Client: The target is 7,8-dihydroneopterin aldolase from Chloroflexota, an enzyme of folate synthesis. The site spans a helical surface, its neighboring loops and one strand residue, and the design is an 89-residue minibinder.

Target sequence: MDKILIKNMRVNAIVGVYDYERTTPQNILINITLHTDTRRAAESDDLIDCINYDALSQKVRAHVKSAERFTVEALAEDIASLCLGESGVKKVRVRVEKPDALDFVDSVGVEIKRP

Starting binder: GAEELIKEIKKQIPKMKKLIKKFKKLGNKELELRAKGWLLFLYTGKNLENKGPEEYLETFEMVVKEGREAIKAFRKELKKLEKEKKKNQ

In silico complex, binder last:
């Protein structure tokens, strides 16, 4: 299966369970790999046969900015569900990170594959 | 304004829920999962109602437009599946 990459999406959002996390937005780093068959779009040269990753990225950003999830795990599940809503997406890999959470590591987060 | 867009989102939600039920009854897991992803997006819009709705007008507009188009597309897919079921009887 071919891959479409949405790399290093940065969204300032409320995520986490600590009191300071509930009131102070933090940088959330999102990486998405969509598994699809791009062959149909290449053969037809028709935008209808293409995954609209611009529109999908805007939907993911809007959701992350507003959901205020308590965990990066729940947020990753949401993002995977949004991605699977796109026609032609067969599998998705989603990574959600809080790069500012611990000053002695570069980042903490989760990565999931769905379905 | 925001009030009308939110009202439209609230109308779209039961339409998407009905589509999910129909795809589930037909055993089409792919369309069921796709429709569930869209239902989540509709709730992204609806849940902003109580968070200063005028600040989110652009989001409400995006949700309404894309939700309308998704429902239309899902209804076309449903008709195809129902036609194929009759053909195979």
């Amino acid at each position: 299966m071919d891959k479409i990459l949405i790399k290093n999406m940065r969204v300032n959002a409320i995520v986490g369970v600590y009191d300071y996390e509930r009131t102070t937005p933090q940088n959330i780093l999102i990486n998405i790999t969509l598994h699809t068959d791009t062959r149909r779009a290449a053969e037809s040269d028709d935008l209808i046969d293409c995954i609209n990753y611009d529109a999908l990225s805007q939907k993911v950003r809007a959701h992350v900015k507003s959901a205020e999830r308590f965990t990066v795990e729940a947020l990753a599940e949401d993002i995977a569900s949004l991605c699977l809503g796109e026609s032609g997406v067969k599998k998705v890999r989603v990574r959600v990170e809080k790069p500012d959470a611990l000053d002695f590591v570069d980042s903490v987060g989760v990565e999931i594959k769905r379905p | 304004g925001a009030e009308e867009l939110i009202k439209e989102i609230k109308k779209q939600i039961p339409k998407m829920k009905k589509l999910i039920k129909k795809f589930k009854k037909l055993g089409n897991k792919e369309l069921e999962l796709r429709a569930k992803g869209w239902l989540l997006f509709l709730y992204t819009g609806k849940n902003l109602e109580n968070k200063g709705p005028e600040e989110y007008l652009e989001t409400f507009e995006m949700v309404v437009k894309e939700g309308r188009e998704a429902i239309k597309a899902f209804r076309k897919e449903l008709k195809k599946l129902e036609k194929e079921k009759k053909k195979n009887q």

How do they meet?

Consultant: The structures are computer models, and the effects on binding are predicted from their interfaces, not measured. Binder helix 2 lies across target K59, H63, L82 and G85, with salt bridges to target K90 at one end and E68 at the other. Binder helix 3 reaches target Q58 and K59.

Client: What does F41->I do to the starting design?

Consultant: It is predicted to weaken binding. Both side chains sit on helix 2 against target K59 and L82. Binder T44 and M62 gain packing, while binder W38 loses target K59 and binder K51 loses its hydrogen bond to the target S66 backbone. Isoleucine branches close to the backbone, which may shift how the helix sits. The starting design remains the running best.

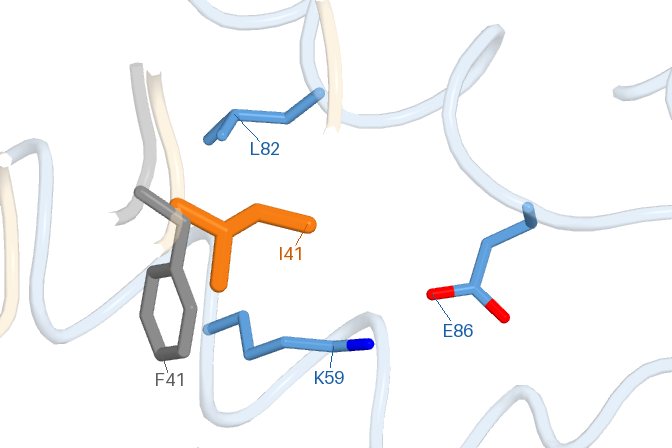
F41->I beside target K59, L82 and E86, with the old side chain gray, the new one orange and target residues blue. These views use one predicted model apiece and draw its polar contacts as dashes; the text follows the consensus of the predictions, so the two can differ.

Client: What about L33->I?

Consultant: This mutation is computed to be favorable. Leucine at this helix 2 position only grazes target L84, whereas isoleucine rests against it. The two are equal in size and both nonpolar, so the gain probably comes from shape. The mutant becomes the running best.

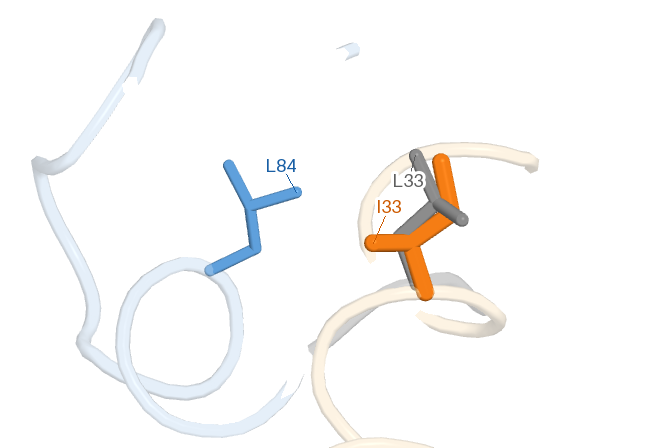
L33->I beside target L84.

Client: And K36->N?

Consultant: It is predicted to be neutral. Lysine and asparagine each make only glancing contact with target S81 from helix 2, so there seems little to gain or lose. The running best keeps K36.

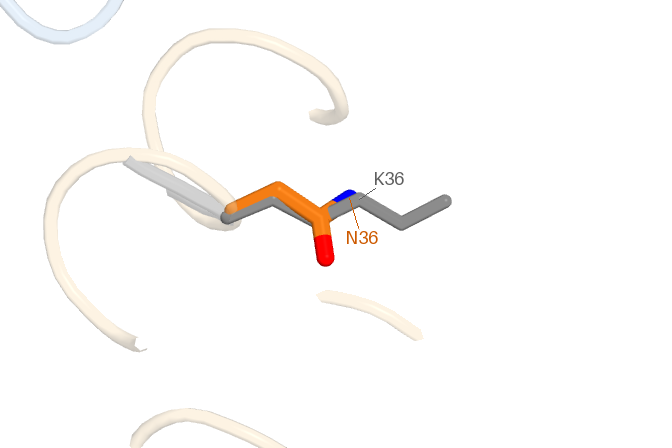
K36->N, with no target residue near enough to be drawn.

Client: How does I33->F fare?

Consultant: It is predicted to be strongly deleterious. Isoleucine fits against target L84, but the phenylalanine mutant cannot be placed reliably on the target. The rigid ring may be too bulky here, though there are no dependable contacts to confirm that. Binder I33 stays.

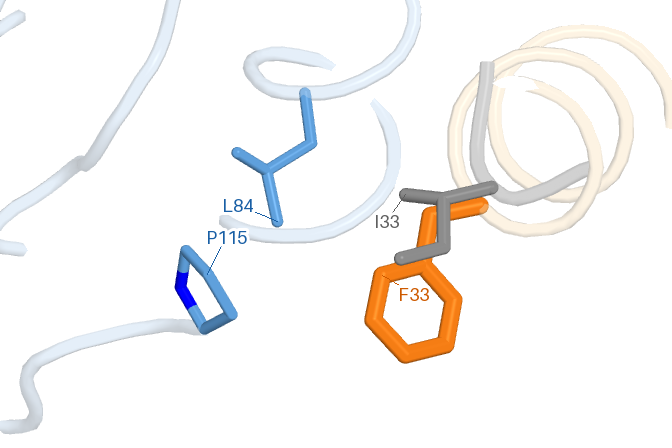
I33->F with target L84 and P115.

Client: What happens with E66->F, on helix 3?

Consultant: It is computed to be unfavorable. Glutamate forms a salt bridge with target K59, and phenylalanine replaces that with packing against target A55 and K59. The added nonpolar contact apparently does not repay the lost charge pair, so E66 is retained.

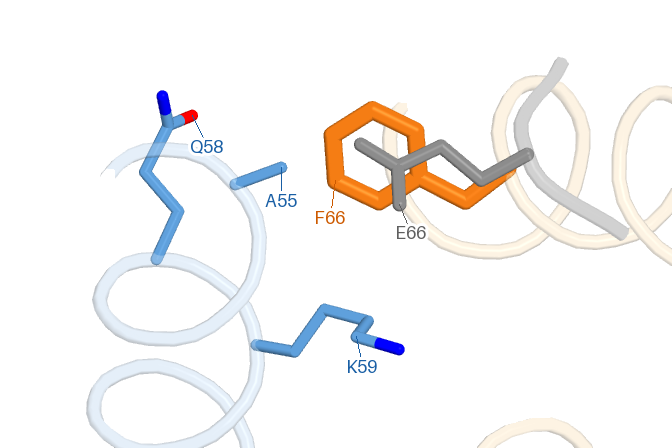
E66->F with target A55, Q58 and K59.

Client: And R34->I, on helix 2?

Consultant: It is predicted to weaken binding greatly. Arginine lies along target G85 and S87, while isoleucine reaches only G85, and binder W38 also loses its packing there. A short, branched, nonpolar side chain seems a poor match for the place where the target helix gives way to a polar loop. R34 stays.

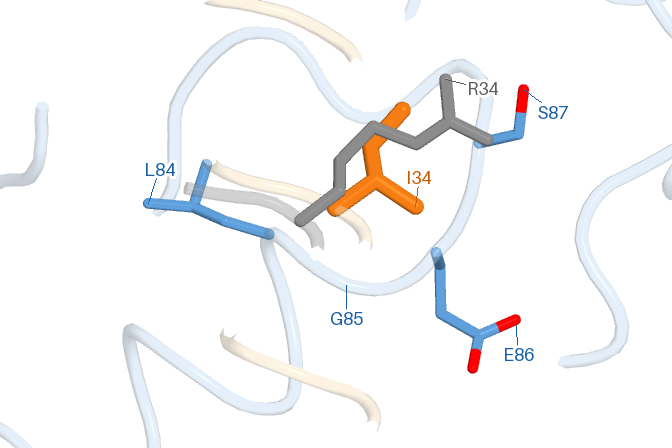
R34->I with target L84, G85, E86 and S87.

Client: What does E30->D do?

Consultant: It is predicted to leave binding about the same. Glutamate on helix 2 pairs with target K90, and the shorter aspartate holds no lasting target contact. That salt bridge seems to contribute little, perhaps because water competes for it at the edge of the site. The running best keeps E30.

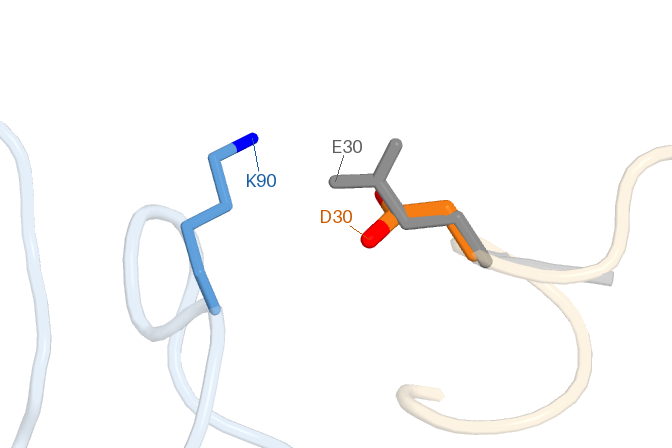
E30->D with target K90.

Client: How about L40->Q?

Consultant: It is computed to be highly unfavorable. From helix 2, leucine nestles against target H63, D78 and L82. Glutamine keeps the latter two but loses H63. Its amide probably gives up water without finding a hydrogen bond partner, a cost leucine avoids. L40 is kept.

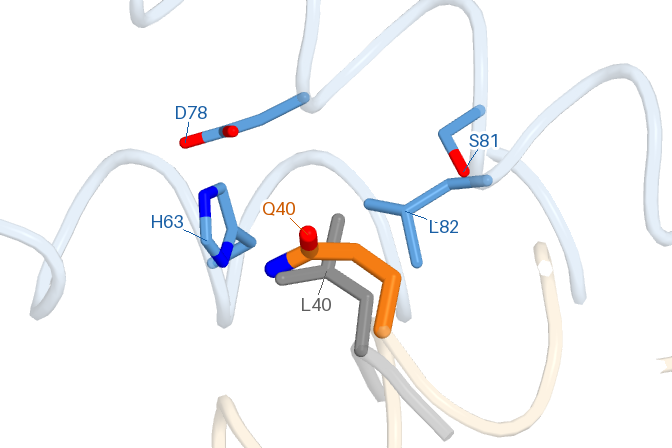
L40->Q with target H63, D78, S81 and L82.

Client: And W38->F?

Consultant: It is predicted to be deleterious. Tryptophan on helix 2 covers target K59 and G85 and donates a hydrogen bond to the G85 backbone. Phenylalanine is smaller, has no donor and only brushes both residues. Either loss could matter, and W38 stays.

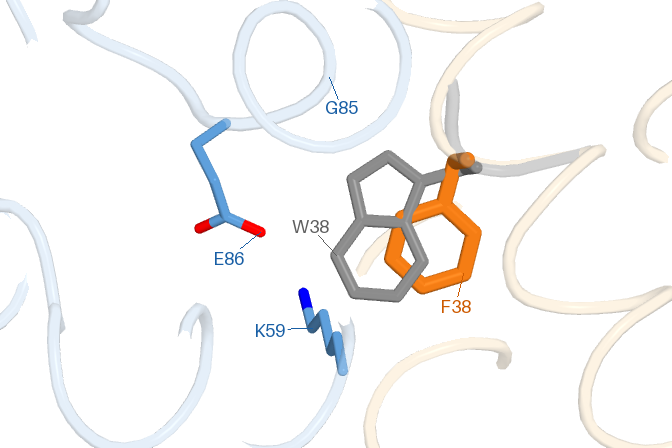
W38->F with target K59, G85 and E86.

Client: What is the effect of K51->E?

Consultant: It is predicted to weaken binding sharply. This helix 2 lysine makes a salt bridge with target E68 and a hydrogen bond to the target S66 backbone. Glutamate loses both and puts a negative charge near E68, likely turning attraction into repulsion. The running best retains K51.

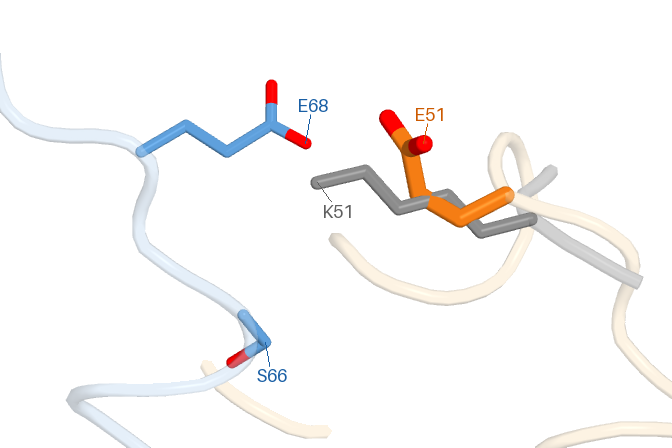
K51->E with target S66 and E68.

Client: What about R34->K?

Consultant: It is computed to be very unfavorable. Lysine keeps the contact with target G85 and adds a hydrogen bond to the target E86 backbone, but lacks arginine's contact with target S87. Positive charge alone appears insufficient, and arginine's longer reach or flat guanidinium group may matter. R34 remains.

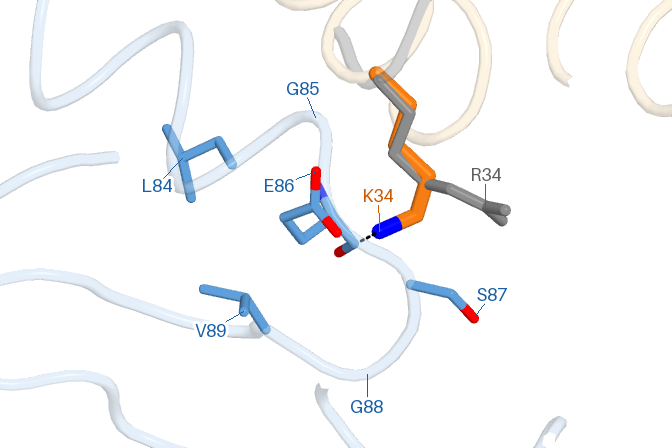
R34->K with target L84, G85, E86, S87, G88 and V89.

Client: How does F41->L fare?

Consultant: It is predicted to strengthen binding. In the running best, phenylalanine rests only on target K59, while leucine engages both K59 and L82. Binder Y56 gains contact with target A62 and K65, and binder K51 trades its hydrogen bond to target S66 for packing, although binder W38 loosens from target G85. Leucine branches farther from the backbone than isoleucine and is smaller than phenylalanine, which may let the helices settle better. This mutant, carrying I33 and L41, becomes the running best.

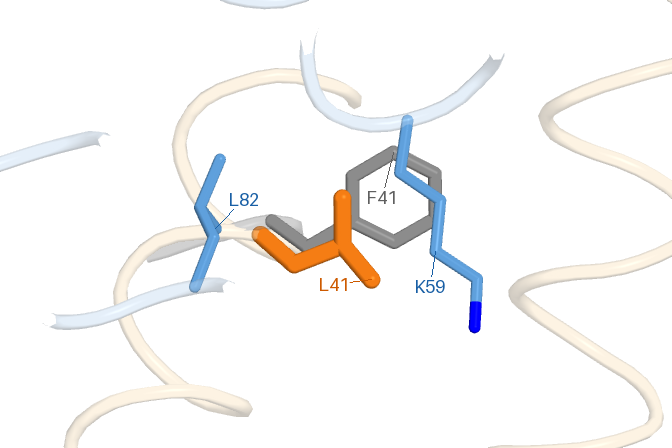
F41->L with target K59 and L82.

Client: And T44->S?

Consultant: It is computed to be unfavorable. Threonine on helix 2 both hydrogen bonds to target H63 and leans against it. Serine keeps that bond and adds one to target S66, but loses the packing. Binder K51 also switches from packing against S66 to bonding with its backbone. Threonine's methyl group seems worth more than the extra polar contacts, and T44 stays.

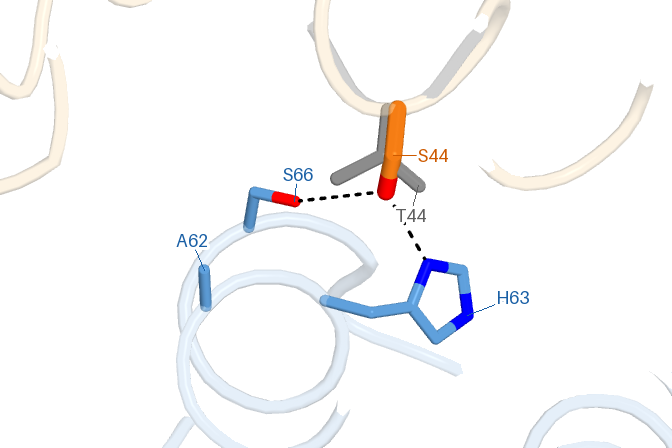
T44->S with target A62, H63 and S66.

Client: What does W38->Y do?

Consultant: It is predicted to be neutral. Tryptophan now only skims target G85, and tyrosine lightly touches target K59, G85 and E86, with mixed gains and losses elsewhere. Tyrosine's polar group might explain why it is tolerated where phenylalanine is not, but the backgrounds differ, and tryptophan has less contact to lose in this one. W38 is kept.

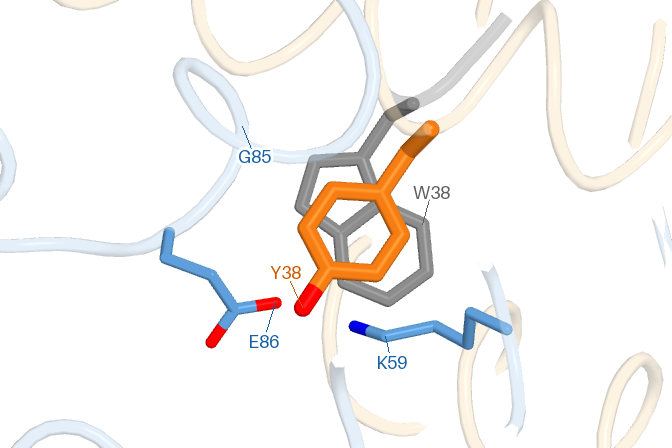
W38->Y with target K59, G85 and E86.

Client: How about M62->F, on helix 3?

Consultant: It is predicted to be strongly deleterious. Methionine lies against target A55 and K59, and phenylalanine adds target Q58. Binder W38 and K51 also gain contacts, but binder L41 loses target L82, and binder Y56 loses target A62 and K65. The stiff ring may prop apart surfaces that flexible methionine allows to close. M62 stays.

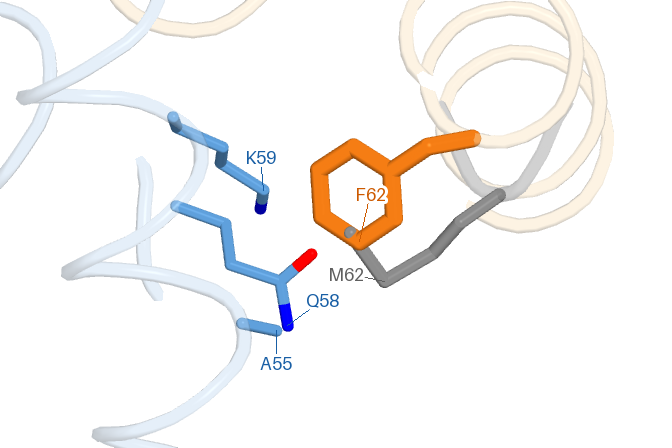
M62->F with target A55, Q58 and K59.

Client: And L40->D?

Consultant: It is predicted to weaken binding severely. Leucine sits against target H63, D78 and L82, whereas the aspartate mutant has no trustworthy bound arrangement. Burying a negative charge beside D78 would plausibly be costly, in line with the result for polar glutamine. L40 remains.

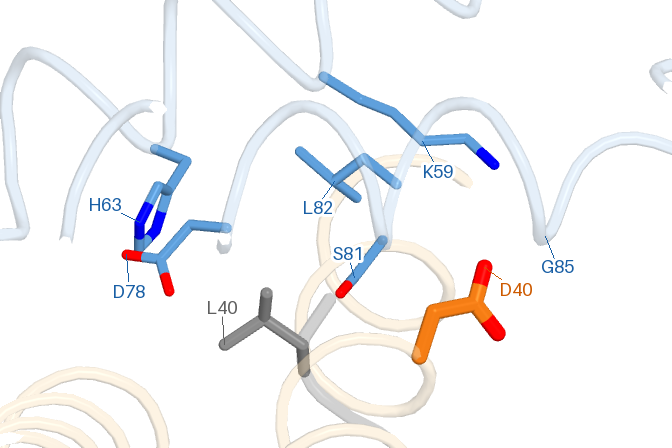
L40->D with target K59, H63, D78, S81, L82 and G85.

Client: What happens with R34->L?

Consultant: It is computed to be highly unfavorable. Arginine has only faint contact with target L84, G85 and S87 in the running best, yet with leucine the binder's placement becomes uncertain. Those light contacts do not explain so large an effect. R34 is retained.

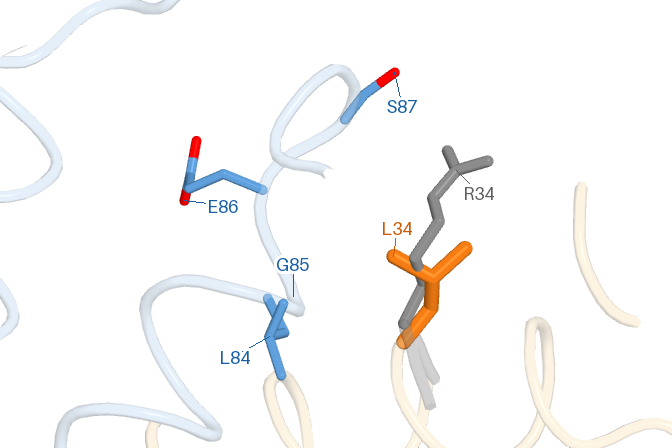
R34->L with target L84, G85, E86 and S87.

Client: What about R34->E?

Consultant: It is predicted to be very deleterious. Arginine skirts target L84, G85 and S87, and no reliable complex emerges with glutamate. Repulsion from nearby target E86 is possible, but charge cannot be the whole reason, since lysine also fares badly. The running best is unchanged.

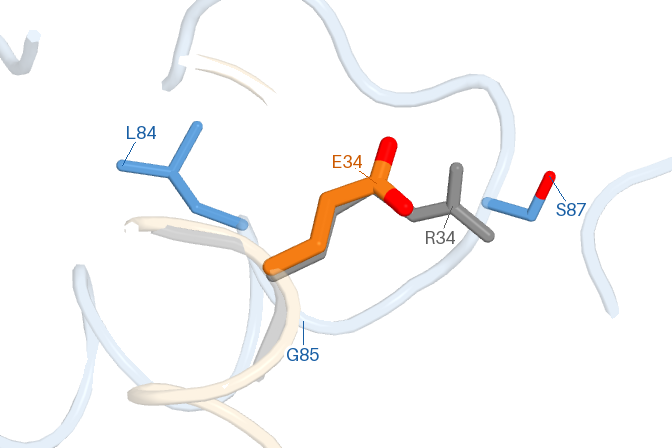
R34->E laid onto the earlier design's pose, with target L84, G85 and S87.

Client: And R34->N?

Consultant: It is predicted to weaken binding greatly. Asparagine still grazes target L84 and G85 but no longer reaches S87, and binder K51 exchanges packing for a backbone hydrogen bond at target S66. These small shifts leave the size of the loss unexplained, though polarity alone evidently does not replace arginine. R34 stays.

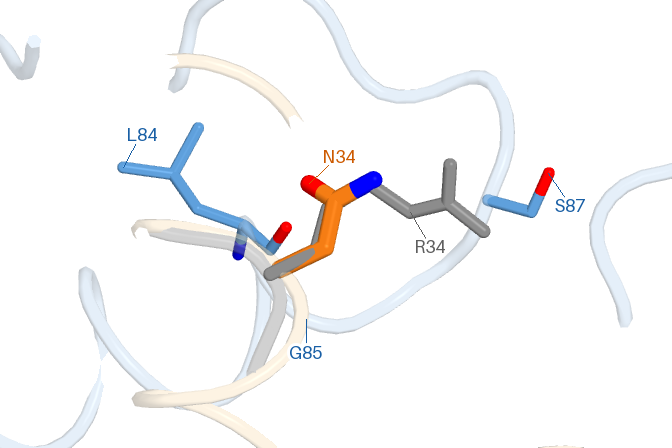
R34->N with target L84, G85 and S87.

Client: Which design comes out best overall?

Consultant: The one carrying L33->I + F41->L, which is predicted to bind more strongly than the start and has a confidently modelled interface. Each mutation is computed to be favorable at its own step.

Final binder: GAEELIKEIKKQIPKMKKLIKKFKKLGNKELEIRAKGWLLLLYTGKNLENKGPEEYLETFEMVVKEGREAIKAFRKELKKLEKEKKKNQ

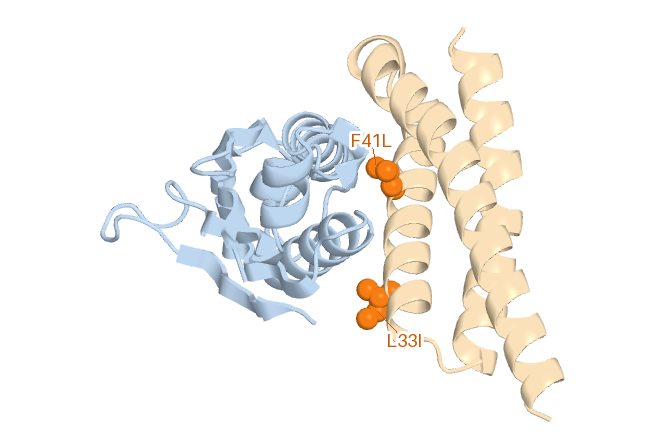
The whole final complex, with the target pale blue, the binder pale orange and the side chains from L33->I + F41->L as orange spheres.

Client: What does this target want from a binder?

Consultant: The predictions favor closely fitted aliphatic side chains along binder helix 2: isoleucine at 33 against target L84, leucine at 40 against target H63, D78 and L82, and leucine at 41 against target K59 and L82. On helix 3, they prefer flexible methionine at 62, against target A55 and K59.

Around that core, they favor arginine at binder position 34 near target G85 and S87, threonine at 44 for target H63, lysine at 51 opposite target E68, and glutamate at 66 opposite target K59. Binder position 38 accepts tryptophan or tyrosine in the final background, while 30 and 36 each tolerate the one substitution tried.

On the binder, they argue against phenylalanine at 33, 38, 62 or 66, isoleucine at 41, polar or acidic residues at 40, serine at 44 and negative charge at 51. Every replacement tried for binder R34 carries a large predicted penalty, so they favor keeping that arginine even where its modelled contacts look slight.